# Nanobody edits against a four-helix bundle protein from Bacteroidota

Target sequence: MFPFEQLEVYKKAYSANQKVYRLLKEKSTIPPFVKNQLGRACLSIMLNIAEGSAKVSARDRKNFFVIARGSAFECSALINFLYDEGEVTDILKVELYSAFDEISRMLFTMIRNLNN

Starting nanobody, numbered sequentially rather than by an antibody scheme: QVQLVESGGGSVQAGGSLRLSCAASGSISDFKSVGWFRQAPGKEREGVAALITKDGSTYYADSVKGRFTVSLDNAKNTVYLQMNSLKPEDTALYYCAANPKSKYGSSGPGYPAYWGQGTQVTVSA

Modelled complex:
Amino acid sequence: MFPFEQLEVYKKAYSANQKVYRLLKEKSTIPPFVKNQLGRACLSIMLNIAEGSAKVSARDRKNFFVIARGSAFECSALINFLYDEGEVTDILKVELYSAFDEISRMLFTMIRNLNN
Amino acid sequence: QVQLVESGGGSVQAGGSLRLSCAASGSISDFKSVGWFRQAPGKEREGVAALITKDGSTYYADSVKGRFTVSLDNAKNTVYLQMNSLKPEDTALYYCAANPKSKYGSSGPGYPAYWGQGTQVTVSA
């Protein structure tokens, strides 16, 4: 078992990614360029958490977690846009907002704890 | 001003079914999405089921998926929630809620702008 598999922030990122994956797979009216942007951003969250967890130096770990947090912001912005365009229900919007906000706050704490 | 009025709540034994209705005073086609939220005692309000008015696509919370069905009757200006295989944990006050097409640039959680008063659903073991 890899160490990142036990991180709560990784589990949250993985769960959020599953919801986005299903949205993009099932919603045919979202233009492909938007689907690609959102999909890539959402994968970037979990993948940068995983890669960052493997780094030995605090500086390297922090850099990957900063990228993951930025990707969570990007996902939130894209979901807000899709919601305003009528592609996402109120329920999914609330669920994903909550997930990305929690992920961002967890990453912020992890980044702060790596500062010395 | 839009009003949403829920009906169809009541008491039922586990395994039973109920159908909730939400009548709107304005045209439901004027909303981006319409759906159902619920709040159990001591718990936060949570989303249950919703649909996108322009294409009929639906979304269900994991806890109700496969048991509940949301639908829209444009002619009757009414949204329905068919609840099957009810469990005691489905006991809650159920709200109809909607966002207008004019709502834009949502910040925070983006909760719906219009809410009904709620209808009680009680599921006994």
């Amino acid at each position: 078992m890899f160490p990142f598999e036990q991180l709560e922030v990784y589990k949250k990122a993985y769960s959020a990614n599953q919801k986005v994956y299903r949205l993009l797979k099932e919603k045919s009216t979202i233009p492909p360029f938007v689907k690609n942007q959102l999909g890539r951003a959402c994968l970037s969250i979990m993948l940068n958490i995983a890669e960052g967890s493997a780094k030995v130096s605090a500086r390297d770990r922090k850099n990957f977690f900063v990228i993951a947090r930025g990707s969570a912001f990007e996902c939130s912005a894209l979901i807000n846009f899709l919601y305003d365009e009528g592609e996402v229900t109120d329920i999914l919007k609330v669920e994903l907002y909550s997930a990305f906000d929690e992920i961002s706050r967890m990453l912020f704490t992890m980044i702060r704890n790596l500062n010395n | 001003q839009v009003q949403l009025v829920e009906s169809g709540g009541g008491s039922v034994q586990a395994g039973g079914s109920l159908r909730l209705s939400c009548a709107a005073s304005g045209s439901i086609s004027d909303f981006k999405s319409v759906g159902w939220f619920r709040q159990a005692p001591g718990k936060e309000r949570e989303g249950v089921a919703a649909l996108i008015t322009k294409d009929g696509s639906t979304y269900y919370a994991d806890s109700v998926k496969g048991r509940f069905t949301v639908s829209l009757d444009n002619a009757k200006n009414t949204v329905y929630l068919q609840m099957n295989s009810l469990k005691p944990e489905d006991t809650a006050l159920y709200y109809c809620a909607a966002n207008p097409k004019s709502k834009y640039g949502s910040s925070g959680p983006g909760y719906p702008a219009y809410w009904g008063q709620g209808t009680q659903v009680t599921v006994s073991a």

All structures and outcomes here are computed predictions, and none has been tested experimentally.

## Step 1: Y59→F

With Y59→F in the binder's CDR2, predicted binding went down relative to the starting design, which remained the reference. Both rings lay against target T89, I91, L92 and E95, but only tyrosine could hydrogen-bond to E95. The missing hydroxyl probably explains the loss.

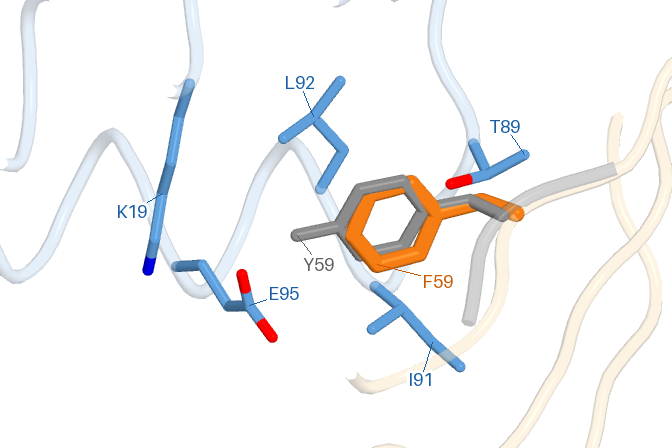
Y59→F near target T89, I91, L92 and E95, with the old side chain in gray, the new one in orange and target residues in blue. Each close-up shows one of several predicted models, with close polar atoms joined by dashes; the description keeps to bonds found in a majority of the models.

## Step 2: S107→G

Predicted affinity for the S107→G variant stayed about the same. Neither residue made a lasting target contact from this CDR3 position, so the serine appeared dispensable. The reference was unchanged.

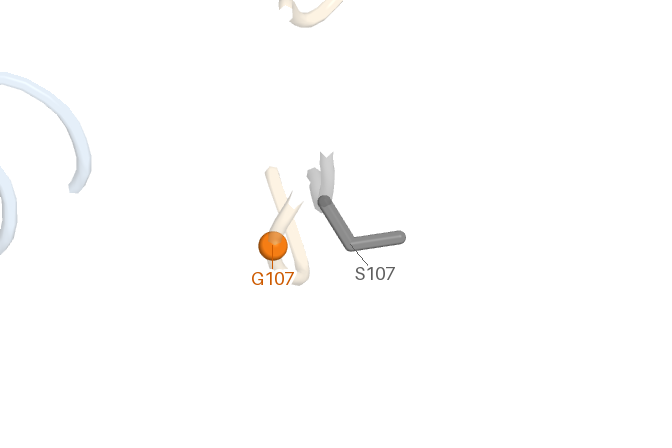
S107→G, with no target residue close enough to draw.

## Step 3: D55→G + G108→M

With D55→G + G108→M, binding was expected to be much poorer, and both edits were dropped. In the reference, CDR2's D55 formed a salt bridge with target K27, despite the nearby negative charge of E87, and the backbone of CDR3's G108 hydrogen-bonded to target K93. The variant could not be placed reliably on the target, so neither edit could be singled out.

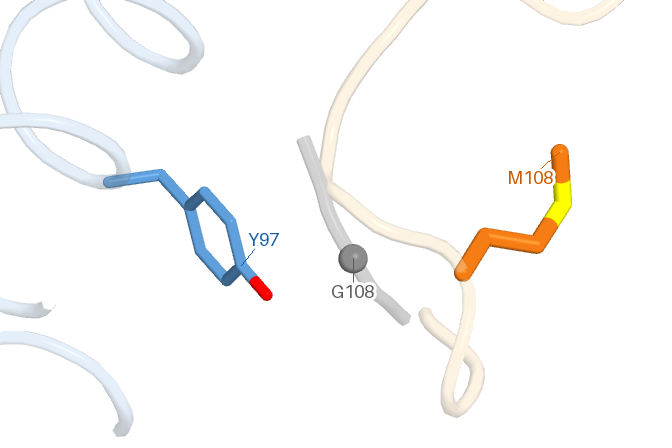
G108→M beside target Y97.

## Step 4: K54→Y + S106→G

What K54→Y + S106→G did to predicted binding was very little, and the reference stood. CDR2's K54 had made a salt bridge with target E87 and a hydrogen bond to the E85 backbone. Tyrosine instead rested on target T29 and hydrogen-bonded to T29 and E87, perhaps an even trade. In CDR3, S106 had touched target Y83, whereas glycine only grazed N80.

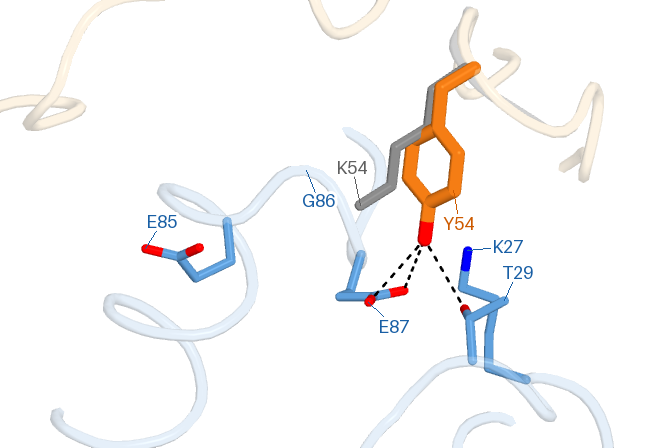
K54→Y among target K27, T29, E85, G86 and E87.

## Step 5: Y104→H + G108→L

Computed affinity for the Y104→H + G108→L variant held roughly level, so it was not adopted. CDR3's Y104 had only brushed target D84 and E85, and histidine found no stable contact. L108 exchanged the backbone hydrogen bond to target K93 for packing against Y97. Binder D62 gained a salt bridge to target R22, while binder G105 lost its bond to D84. Position 108 could evidently accommodate a side chain, at least in this pairing.

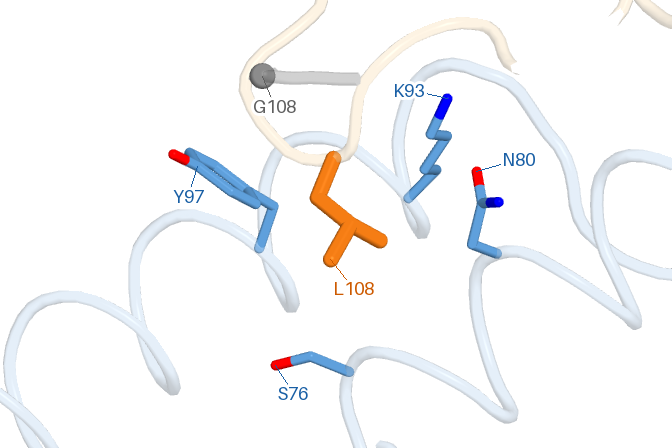
G108→L near target S76, N80, K93 and Y97.

## Step 6: L51→Y + G108→F

If L51→Y + G108→F was introduced, binding was predicted to be far poorer, and the reference was kept. CDR2's L51 had scarcely reached target T89, and G108 had bonded to K93. No trustworthy complex emerged. Either aromatic ring might have disturbed its loop, but there were no contacts to confirm this.

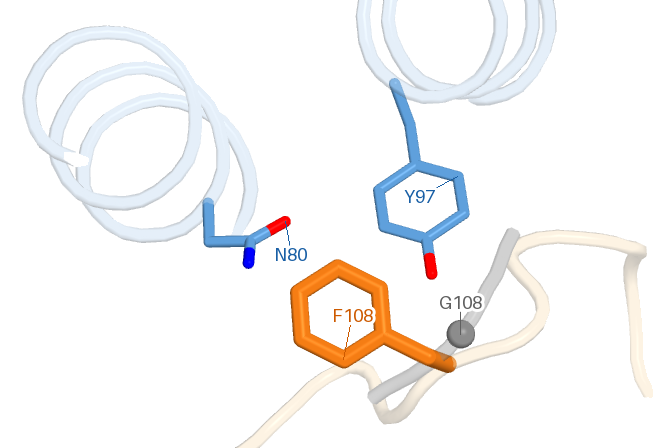
G108→F near target N80 and Y97.

## Step 7: L51→F

Modelled binding with L51→F stayed put, as did the reference. Phenylalanine, like leucine, only skimmed target T89, although neighbouring binder L51's successor in the chain, I52, gained contact with E87. A ring at 51 was therefore tolerated, suggesting that step 6 suffered from the tyrosine hydroxyl, from F108 or from their combination.

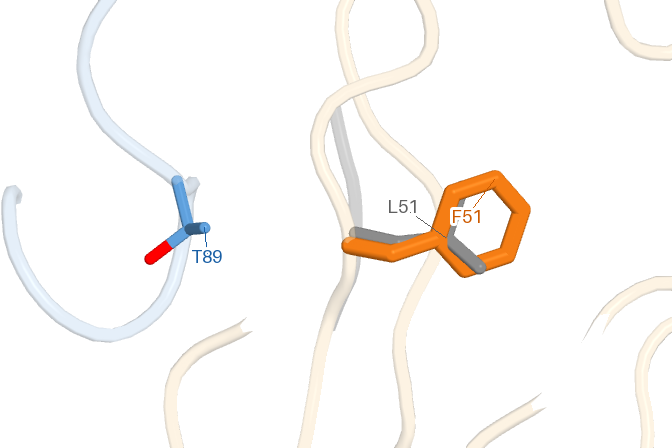
L51→F beside target T89.

## Step 8: K32→Y + I52→V

Predicted affinity for the K32→Y + I52→V variant fell sharply, and it was discarded. CDR1's K32 had formed a salt bridge with target D84, and CDR2's I52 had covered the target loop at G86, V88 and T89. Removing the charge and shortening the hydrophobic side chain could each have hurt, but the variant's binding position was too uncertain to tell.

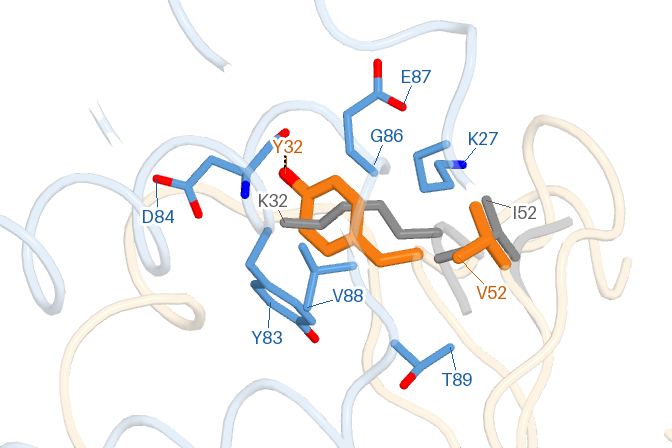
K32→Y + I52→V near target Y83, D84 and the G86–T89 loop.

## Step 9: L51→Y + G108→Y

With L51→Y + G108→Y, binding was likely to be much weaker according to the prediction, leaving the starting design as the reference. As in step 6, no dependable complex showed what became of the light touch on target T89 or the bond to K93. Both variants combined Y51 with an aromatic residue at 108, so the two suspects remained entangled.

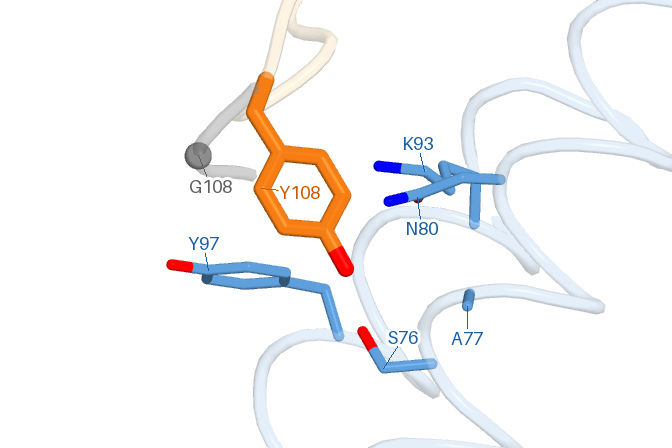
G108→Y laid onto the earlier design's pose, near target N80, K93 and Y97.

## Step 10: N99→R

The effect of N99→R on predicted binding was negligible, and it was not retained. CDR3's N99 had hydrogen-bonded to target Y83 and D90. Arginine packed against both, bonded to Y83 and the V88 backbone, and made a salt bridge with D90. Meanwhile, binder K32 swapped its salt bridge with target D84 for a bond to that residue's backbone, possibly offsetting the gains.

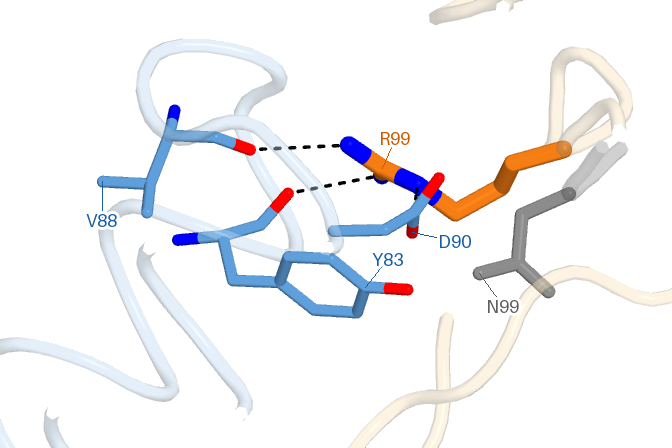
N99→R among target Y83, V88 and D90.

## Step 11: S106→G

Computed affinity for the S106→G variant was essentially unchanged, and the reference stayed. The serine's contact with target Y83 gave way to faint contacts with N80, D84 and K93. That packing seemed to matter little, which implied that K54→Y in step 4 had also been close to neutral.

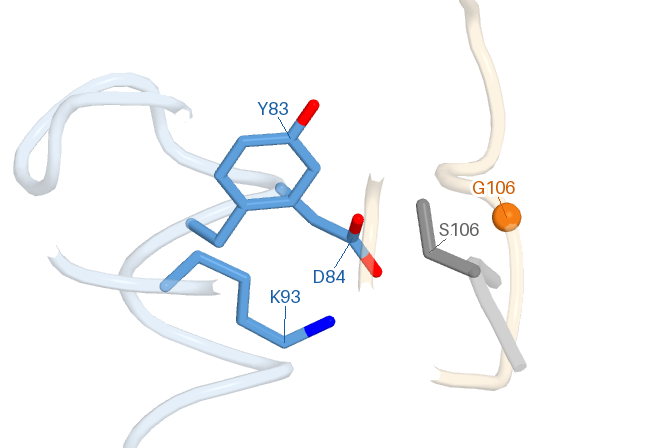
S106→G near target Y83, D84 and K93.

## Step 12: Y104→W + G110→L

If Y104→W + G110→L was introduced, binding was expected to be comparable, and neither edit was carried forward. W104 had no persistent target contact. CDR3's G110 had hardly met the target, whereas leucine nestled against V94 and Y97. However, binder G105, S106 and P109 lost their respective contacts with target D84, Y83 and Y97, so the loop seemed mainly to have redistributed its contacts.

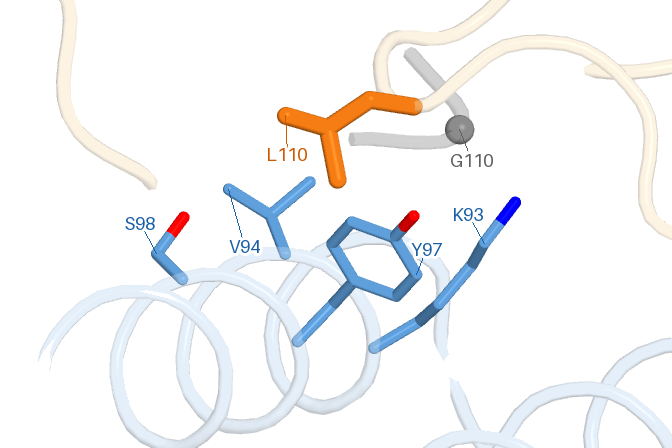
G110→L beside target K93, V94, Y97 and S98.

## Step 13: K32→R + I52→L

Predicted binding with K32→R + I52→L went up, and this variant became the reference. R32 replaced the salt bridge to target D84 with hydrogen bonds to the Y83 and D84 backbones and packing against D84 and G86. Arginine's broad guanidinium group may suit the carbonyls exposed at this helix end. L52 retained isoleucine's loop contacts and added target E87, while binder D62 gained a salt bridge to R22. Neither edit was tested alone.

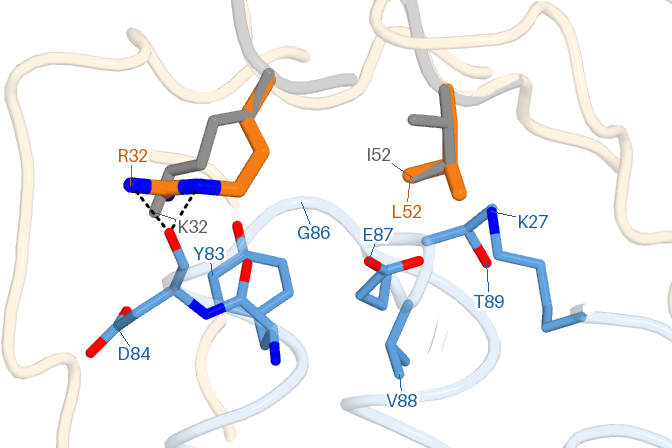
K32→R + I52→L near target Y83, D84 and the G86–T89 loop.

## Step 14: K103→R + Y104→R

Predicted affinity for the K103→R + Y104→R variant rose, making it the new reference. CDR3 position 103 had no firm target contact before or after. Y104, which now lay against target D84, gave way to an arginine that formed a salt bridge with it, and binder S57 gained a hydrogen bond to target K27. Charge pairing plausibly offered what H104 and W104 had not, though the credit belonged to both edits together.

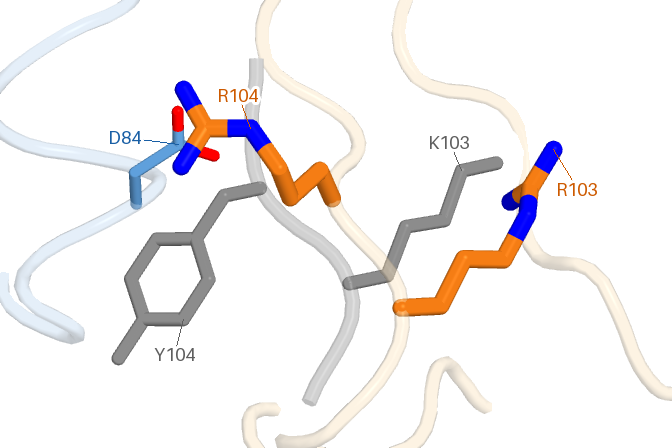
K103→R + Y104→R near target D84.

## Step 15: A50→D

With A50→D, binding was predicted to be far better, and the edit joined the reference. CDR2's A50 had simply packed against target T89 and I91. Aspartate kept those contacts and added hydrogen bonds to T89 and the backbones of D90 and I91. These residues lie where a target helix begins, and free backbone NH groups there are good partners for a carboxylate. That probably outweighed repulsion from target D90. Binder R32, S33 and D62 also gained polar contacts with target Y83, D90 and K19, respectively.

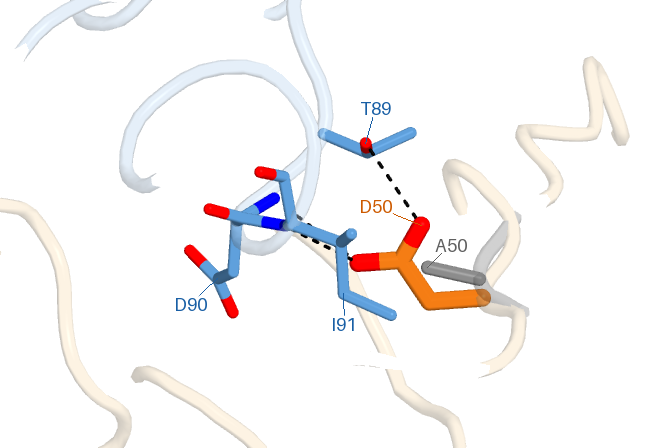
A50→D against target T89, D90 and I91.

## Step 16: D50→A + G105→Y

What followed from D50→A + G105→Y was a large drop in modelled binding, so the reference held. Alanine kept the packing on target T89 and I91 but lost the aspartate's hydrogen bonds. In CDR3, Y105 traded glycine's backbone bonds to target D84 and K93 for packing and a hydrogen bond with N80. Given step 15, the reversion could account for the drop, leaving the tyrosine's own effect unknown.

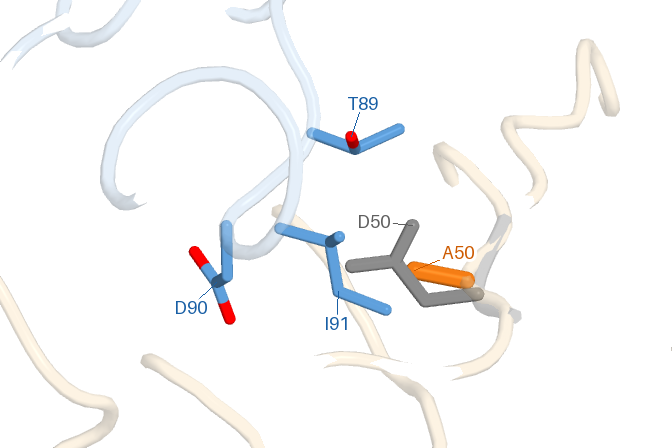
D50→A against target T89, D90 and I91.

## Step 17: N99→S + P109→F

Predicted affinity for the N99→S + P109→F variant remained similar, and it was not adopted. S99 kept a hydrogen bond to target D90 but lost the one to Y83. CDR3's P109 had rested on target Y97, whereas phenylalanine only brushed V94, and binder G108 lost its bond to K93. The contacts did not clearly explain why these losses cost so little.

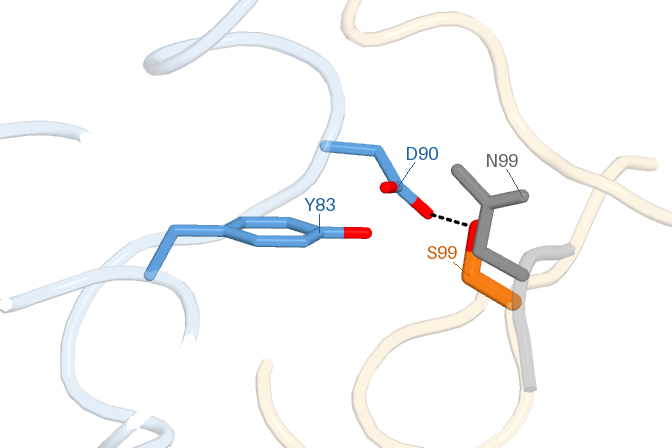
N99→S near target Y83 and D90.

## The resulting design

The best design came from step 15 and carried K32→R + A50→D + I52→L + K103→R + Y104→R. Its interface was confidently modelled, and its predicted binding was far better than that of the start.

Final sequence: QVQLVESGGGSVQAGGSLRLSCAASGSISDFRSVGWFRQAPGKEREGVADLLTKDGSTYYADSVKGRFTVSLDNAKNTVYLQMNSLKPEDTALYYCAANPKSRRGSSGPGYPAYWGQGTQVTVSA

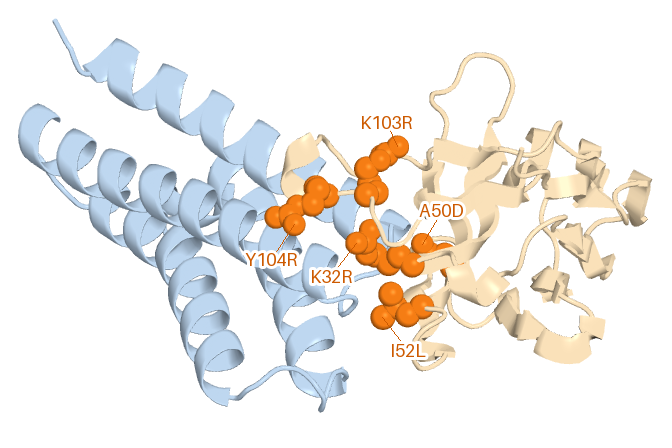
The whole final complex, with the target in pale blue, the binder in pale orange and side chains that differ from the start as orange spheres.

## What the target wants

The predictions favored a binder gripping the target from Y83 to E95. The clearest preferences were aspartate at binder position 50, bonding to the helix start at target T89–I91, and tyrosine at 59, combining packing with a hydrogen bond to target E95. Paired edits also supported R32 near target Y83, L52 over the G86–T89 loop, and R103 with R104, the latter pairing with target D84. Binder 99 tolerated asparagine, arginine or serine, each with a polar link to target D90. Changes at binder 54, 106, 107, 109 and 110 made little predicted difference.

The predictions argued against losing the carboxylate at 50 or the hydroxyl at 59. They also disfavored Y32 with V52, G55 with M108, and Y51 with an aromatic residue at 108, although the culprit within each pair was unresolved. Extra contacts alone often brought no predicted gain; the largest came from a short polar side chain matched to the target's backbone.